# Editing a minibinder against a Leptospira helix-turn-helix protein

The target is a DNA-binding helix-turn-helix protein from Leptospira.

Target sequence: MSESDKKKLLLAKRFSEFFKAVGKTQEEFANRIGVSRSNISSWMNAVHGISGTALKAMEHEFDLNIRWYLTGSGEKFLDKNEGSNWSELEAEWEFSNRIHHNPKLKKLIEILFEVEEVDYSVIEELLRRFQKRKS

Starting binder: MSISSEDKLKKIEYYLEEIKEIYEVVADMIDDSDDPEDREIYIKMGFIDIMELLKDIIKILES

Computed backbone of the complex, before any changes:
Amino acid sequence: MSESDKKKLLLAKRFSEFFKAVGKTQEEFANRIGVSRSNISSWMNAVHGISGTALKAMEHEFDLNIRWYLTGSGEKFLDKNEGSNWSELEAEWEFSNRIHHNPKLKKLIEILFEVEEVDYSVIEELLRRFQKRKS
Amino acid sequence: MSISSEDKLKKIEYYLEEIKEIYEVVADMIDDSDDPEDREIYIKMGFIDIMELLKDIIKILES
Repeated sequence: MSESDKKKLLLAKRFSEFFKAVGKTQEEFANRIGVSRSNISSWMNAVHGISGTALKAMEHEFDLNIRWYLTGSGEKFLDKNEGSNWSELEAEWEFSNRIHHNPKLKKLIEILFEVEEVDYSVIEELLRRFQKRKS
Repeated sequence: MSISSEDKLKKIEYYLEEIKEIYEVVADMIDDSDDPEDREIYIKMGFIDIMELLKDIIKILES
């Protein structure tokens, strides 16, 4: 049994534990997250992996703790009072992603890495002249 | 609150093992997926959790 196969079985086991802890029927659970009842059975038996969109839906609808799902550590359910750090990290991710999907912007940023810090204020002043006006 | 260097080291080792587990699981999920949207979601999930753990390690080093 490969290490990948062992991890898939472990994830299916954790999904089954989470599903039981939520305490809904397969049909009700599936309807809440926008999947079929057969998907639930398939995930419990490690026939197919759980899609990323389904994992996000479980986090949203049932407070699935993704770190617990991935590692087995901690609580199965998120504490709704602890959420603010995710928005900051998510913003950092989106910032990086915008750069990677814009080759001209990425090239400009790479050039800026070679600029001396003493010159940053001059460059910032120039760039501000090209910013869009606010209406 | 005072925490010993040995206790700091134990916490850091625990967080590093969590980071390793997240990386390995997410890498497998990415390798098994043909859907670009799901792969991006898996990468983001791994990135957010790993960055949170790194921030926890930095807090320990600064305490």

All structures and outcomes here come from computational predictions of the interface, not from measurements.

## Glutamate 40 to glycine, methionine 45 to phenylalanine, isoleucine 48 to leucine

Q: How do these edits to the binder's second helix fare?

A: The design comes out far behind in the prediction, so the starting binder remains the parent sequence. Met45 originally touches target Leu55 and Ile66, and Ile48 meets target Trp86 and Leu89. The variant has no reliable placement; altered packing or a helix loosened by glycine could be responsible.

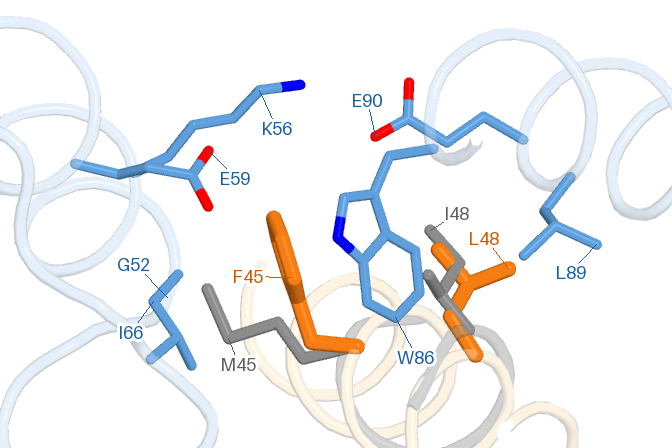
The Phe45 and Leu48 edits near target Ile66, Trp86 and Leu89, with old side chains gray, new ones orange and target residues blue. These views use one predicted model apiece and draw its polar contacts as dashes; the discussion ignores those that don't recur across predictions.

## Glutamate 18 to glutamine, glutamate 21 to methionine, valine 25 to tyrosine

Q: What about editing the first helix?

A: Predicted affinity decreases. In the parent sequence, Glu18 hydrogen-bonds to target Thr71 and Ser73, Glu21 pairs with target Lys7, and Val25 touches target Leu11. Lost charge or added bulk may hurt, but the new pose is uncertain.

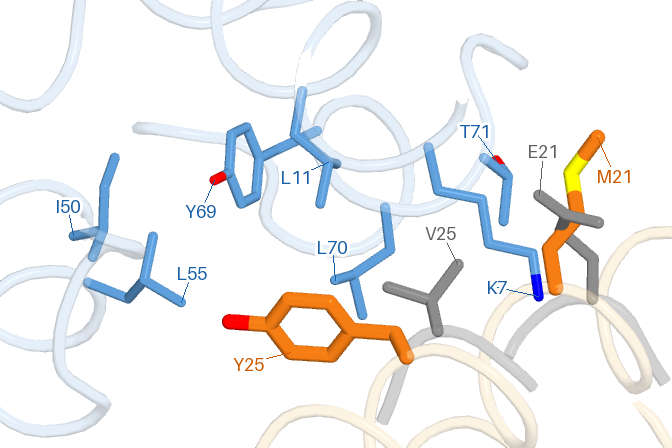
The Tyr25 and Met21 edits near target Lys7, Leu11 and Thr71.

## Isoleucine 41 to leucine

Q: Does moving a side-chain branch matter?

A: This variant is predicted to bind worse. Ile41, in the second helix, rests against target Gly52, Thr53 and Lys56. Leucine is equally large, suggesting that shape matters, though no dependable pose emerges.

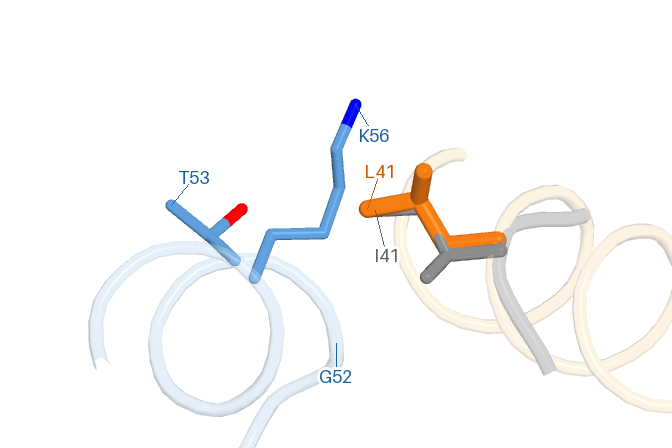
The Leu41 edit beside target Gly52, Thr53 and Lys56.

## Tyrosine 42 to tryptophan, methionine 45 to isoleucine, lysine 55 to arginine

Q: What do these second-helix edits bring?

A: Predicted affinity increases, and this becomes the parent sequence. Trp42 gives up tyrosine's hydrogen bonds to the target backbone at Ile50 and Gly52, but reaches target Leu55 and Leu70, a nonpolar patch that plausibly suits its larger ring. Ile45 keeps target Ile66 and trades Leu55 for Lys56, while Arg55 hydrogen-bonds to target Asn85. No single edit can be credited.

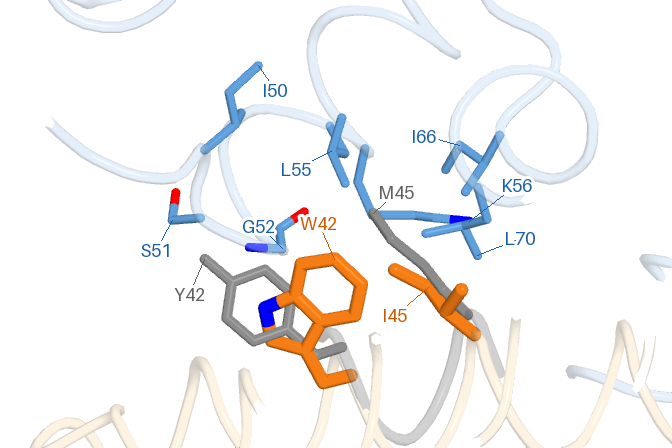
The Trp42 and Ile45 edits among target Leu55, Lys56, Ile66 and Leu70.

## Glutamate 18 to asparagine, lysine 44 to arginine, leucine 53 to isoleucine

Q: What happens when both helices change?

A: The prediction is about level, and the parent sequence stays. Asn18 preserves a hydrogen bond to target Ser73, and Ile53 still touches target Arg67. Arg44 exchanges a salt bridge with target Glu94 for hydrogen bonds to target Asn97 and the Trp93 backbone, perhaps an even trade.

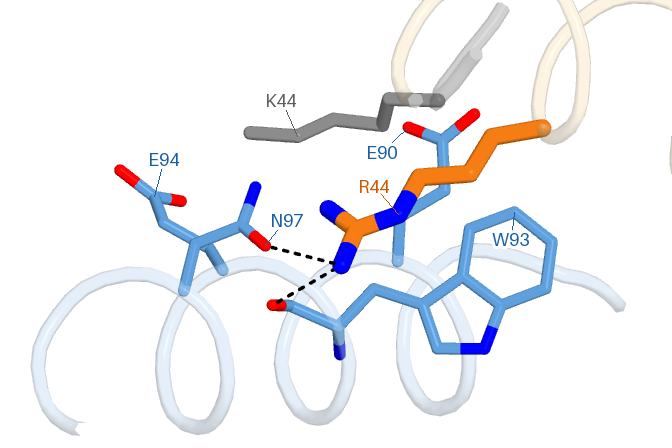
The Arg44 edit near target Trp93, Glu94 and Asn97.

## Isoleucine 41 to leucine, alongside Trp42

Q: How does leucine fare in the current parent sequence?

A: It is expected to give a weaker binder. Leu41 adds contact with target Lys56, but binder Asp38 loses a hydrogen bond to target Thr53, and binder Ile45 leaves target Ile66. The shifted branch may disturb its neighbours.

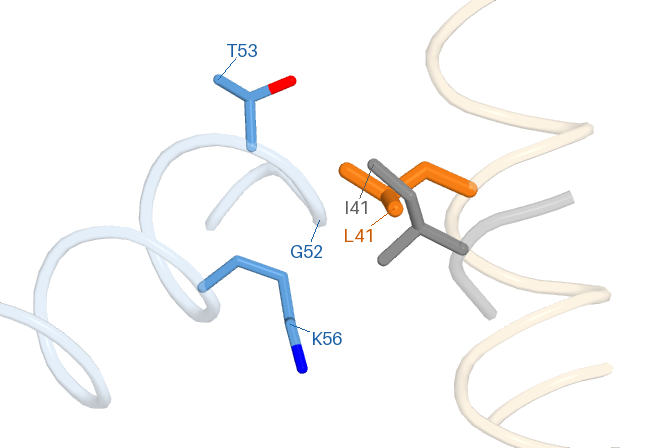
The Leu41 edit with target Gly52, Thr53 and Lys56.

## Aspartate 32 to glutamine, aspartate 38 to glutamine, glutamate 52 to leucine

Q: What if three acidic side chains become neutral?

A: The design comes out behind in the prediction. Gln38 keeps the hydrogen bonds but loses contact with target Ser51. Leu52 gains target Trp86 while giving up a salt bridge to target Arg67. Either loss could matter; position 32 still only grazes target Lys8.

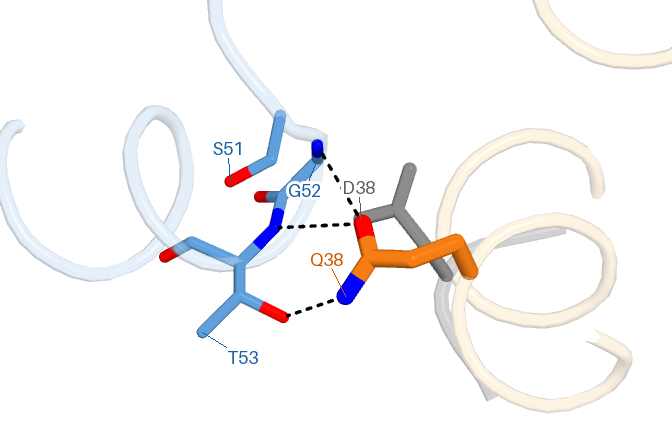
The Gln38 edit beside target Ser51, Gly52 and Thr53.

## Tyrosine 14 to histidine, isoleucine 22 to phenylalanine, isoleucine 43 to leucine

Q: How do different rings and branches perform?

A: Predicted binding weakens. Phe22 adds target Arg67 to its contacts and Leu43 keeps target Trp93, but binder positions 14 and 18 both lose hydrogen bonds to target Ser73. The larger Phe22 might displace the first helix.

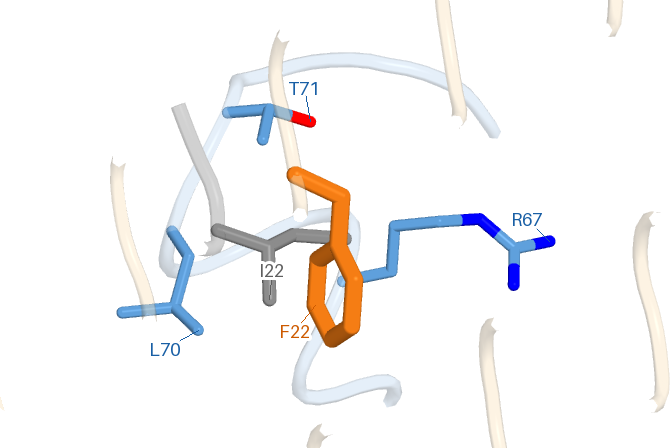
The Phe22 edit near target Arg67, Leu70 and Thr71.

## Aspartate 32 to glutamine, aspartate 38 to histidine, isoleucine 45 to valine

Q: Where does this combination land?

A: Far behind in the prediction. Asp38 normally hydrogen-bonds to the target backbone at Gly52 and Thr53, and Ile45 touches target Lys56 and Ile66. Histidine may fit poorly and valine may fall short, but there is no trustworthy pose to check.

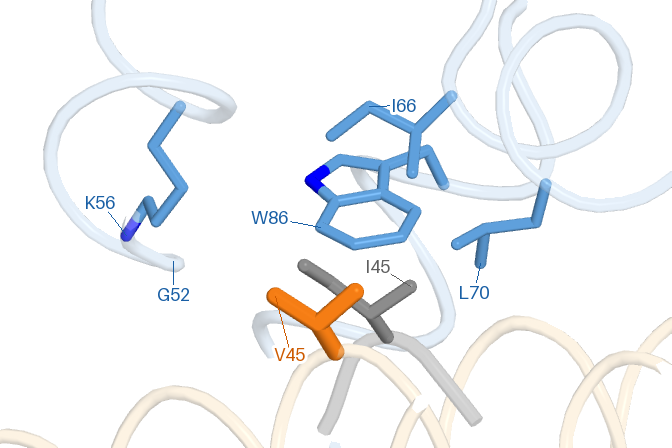
The Val45 edit near target Lys56 and Ile66.

## Glutamate 21 to proline, methionine 29 to leucine, glutamate 40 to aspartate

Q: What follows from this round's edits?

A: Predicted affinity drops sharply, and the binder cannot be placed reliably. Met29 and Glu40 make only glancing contacts in the parent sequence, while Glu21 touches target Thr71. Proline lacks the backbone hydrogen a helix needs, making it the likeliest suspect.

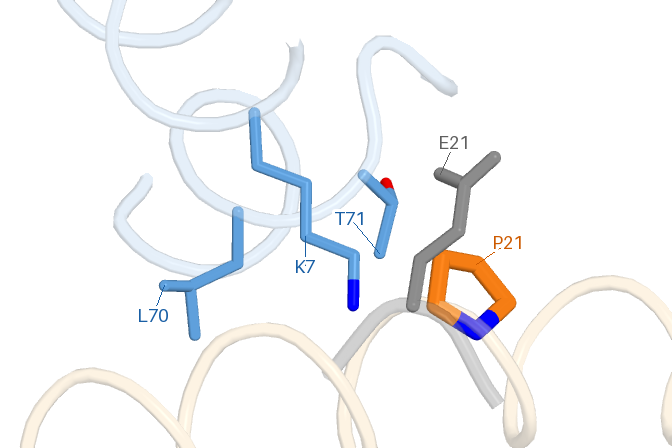
The Pro21 edit near target Lys7, Leu70 and Thr71.

## Aspartate 32 to glutamate, methionine 51 to isoleucine, glutamate 52 to aspartate

Q: Does reshaping side chains without changing charge matter?

A: This design is predicted to bind better and becomes the parent sequence. Ile51 meets target Leu89, whereas methionine has no consistent partner. Asp52 releases that leucine but keeps the salt bridge to target Arg67, and Glu32 only brushes target Lys8. Dividing nonpolar and charged contacts between neighbours may help, though the edits are not tested separately.

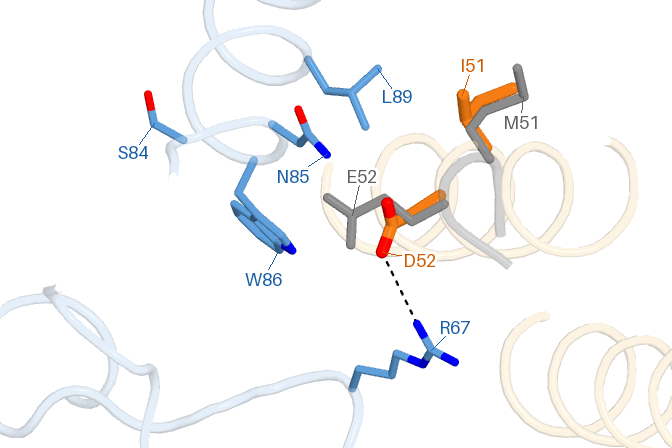
The Asp52 and Ile51 edits near target Arg67, Trp86 and Leu89.

## Isoleucine 41 to leucine, isoleucine 51 to lysine, arginine 55 to lysine

Q: How does Leu41 combine with two new lysines?

A: A much weaker binder is expected. As with Leu41 alone, a hydrogen bond to target Thr53 and packing against target Ile66 disappear. Lys51 also brings charge near the nonpolar target Leu89, and position 55 loses hold of that residue, possibly compounding the cost.

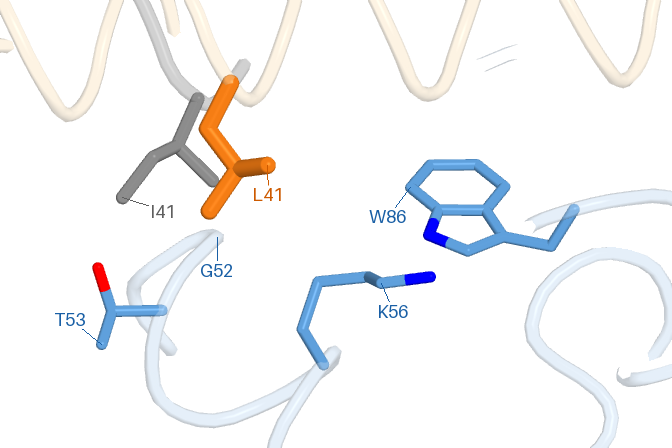
The Leu41 edit near target Gly52, Thr53, Lys56 and Trp86.

## Isoleucine 48 to lysine

Q: What does a positive charge do here?

A: Predicted affinity falls. Ile48 lies against target Trp86, Leu89 and Glu90; lysine retains only Trp86, and binder Lys44 loses its salt bridge to target Glu90. This site appears to prefer a nonpolar side chain.

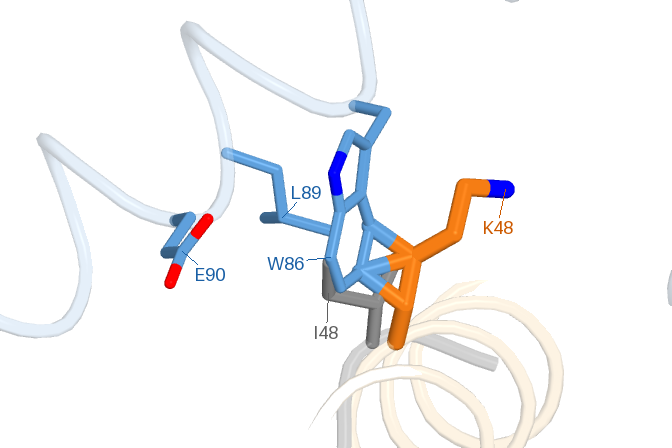
The Lys48 edit beside target Trp86, Leu89 and Glu90.

## Aspartate 38 to asparagine

Q: How does an amide compare with the acid?

A: It comes out behind in the prediction. Asn38 keeps the backbone hydrogen bonds to target Gly52 and Thr53, but loses a further bond to Thr53 and contact with target Ser51. A target helix begins here, and such ends generally favor negative charge, which may explain the preference.

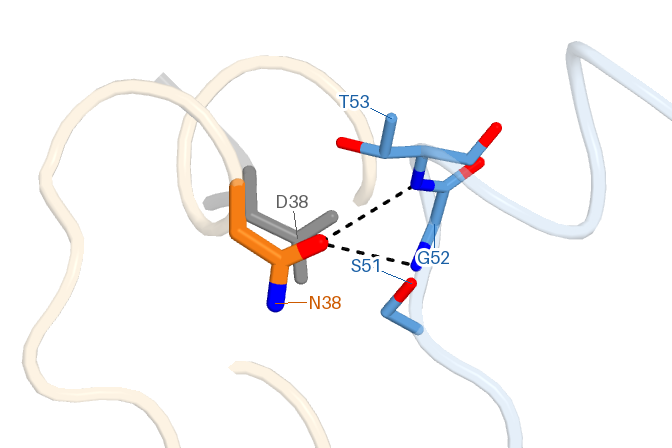
The Asn38 edit beside target Ser51, Gly52 and Thr53.

## Isoleucine 41 to tyrosine

Q: What about an aromatic ring at this position?

A: The variant is predicted to bind far worse. Tyr41 still touches target Gly52 and Thr53, but binder Asp38 loses a bond to Thr53, and binder Ile45 leaves target Lys56. Together with leucine's results, this suggests a close fit to isoleucine's shape.

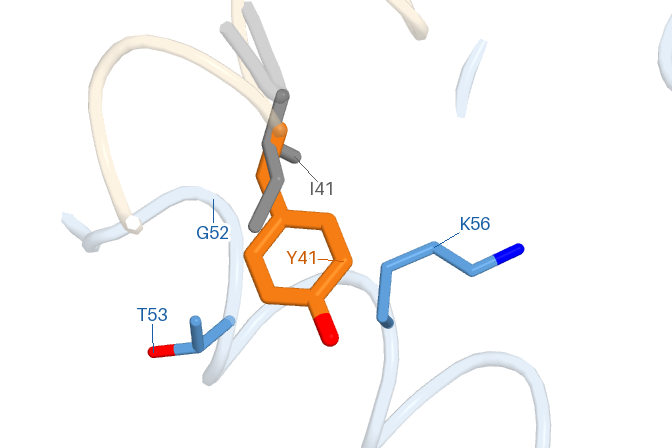
The Tyr41 edit beside target Gly52, Thr53 and Lys56.

## Lysine 44 to asparagine

Q: How does a shorter, neutral side chain fare?

A: Predicted affinity decreases. The edit removes a possible repulsion from target Lys56, but also salt bridges to target Glu90 and Glu94 and packing against Trp93. Asn44 finds no lasting partner and the binder shifts, so a long, positive side chain may anchor it.

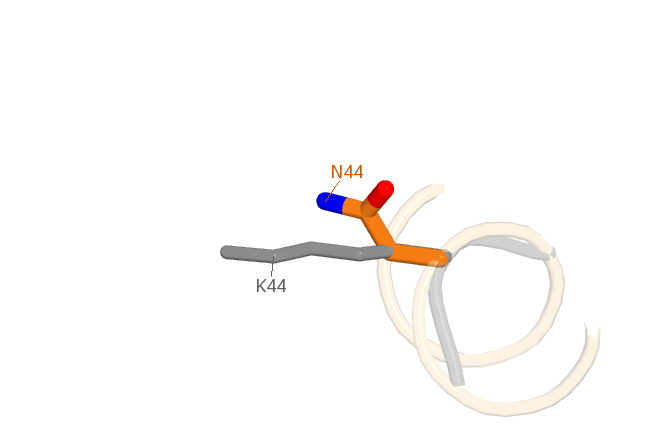
The Asn44 edit, with the old binder laid onto the new pose and no target residue close enough to draw.

## Aspartate 49 to phenylalanine

Q: What if a ring replaces this second-helix acid?

A: Predicted affinity is essentially unchanged, and the edit is not kept. Phe49 retains target Arg67 and adds Ile66 and Trp86, while binder Ile45 loses target Lys56 and Ile66. Gains and losses may cancel.

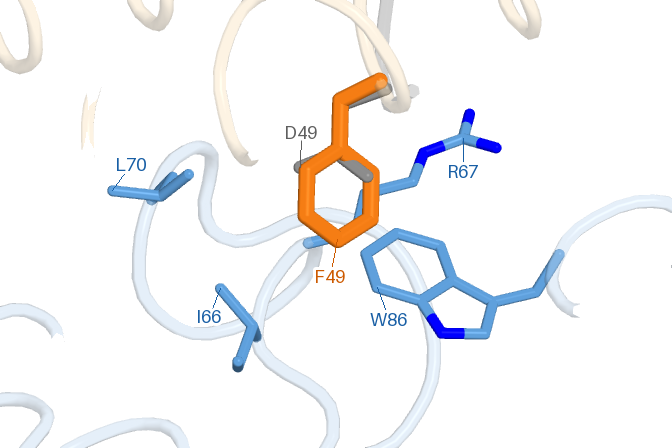
The Phe49 edit among target Ile66, Arg67 and Trp86.

## Leucine 53 to alanine

Q: What does trimming this side chain do?

A: The design comes out ahead in the prediction, and the edit is kept. Leu53 presses against target Arg67, which alanine scarcely reaches, and binder Glu18 gains packing against target Ser73. The extra room may let Arg67 settle among the binder's acids, though the contacts do not establish this.

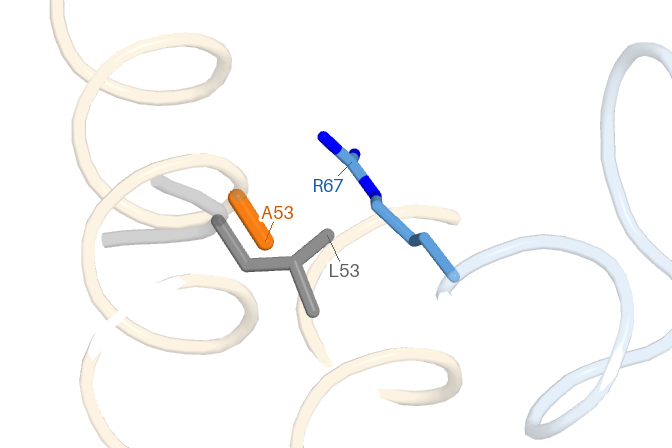
The Ala53 edit beside target Arg67.

## What this target wants from a binder

The best design overall is: MSISSEDKLKKIEYYLEEIKEIYEVVADMIDESDDPEDREIWIKIGFIDIIDALRDIIKILES

It carries Glu32, Trp42, Ile45, Ile51, Asp52, Ala53 and Arg55, and is predicted to bind far better than the starting binder, with a confidently modelled interface.

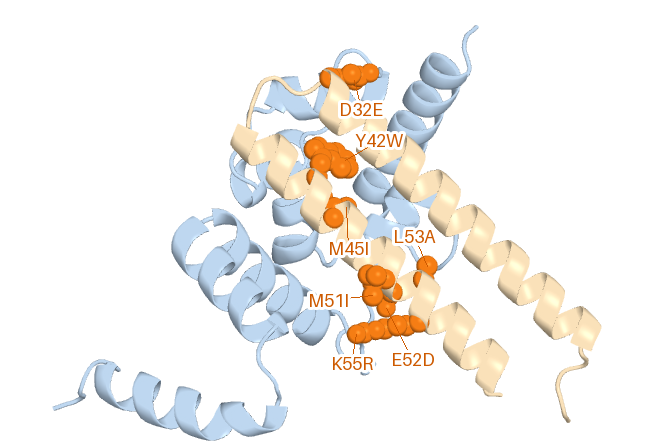
The final complex, with the target pale blue, the binder pale orange and side chains that differ from the start as orange spheres.

The predictions favor a nonpolar face on the binder's second helix: Trp42 against target Leu55 and Leu70, Ile45 against target Ile66, and Ile48 and Ile51 around target Leu89. At target Gly52 and Thr53 they are particular, preferring aspartate at binder position 38 and isoleucine at 41.

Around that face, they favor complementary charges. Binder Lys44 pairs with target Glu90 and Glu94, and binder Glu21 and Glu32 with target Lys7 and Lys8. Binder Glu18, Asp52 and Asp56 engage target Arg67, with a small residue preferred nearby at binder position 53.

The predictions discourage leucine or tyrosine at 41, lysine at 48, asparagine at 38 or 44, and, less certainly, proline or glycine within the helices. Added bulk can also cost neighbouring residues their contacts, so touching more of the target does not by itself raise predicted affinity.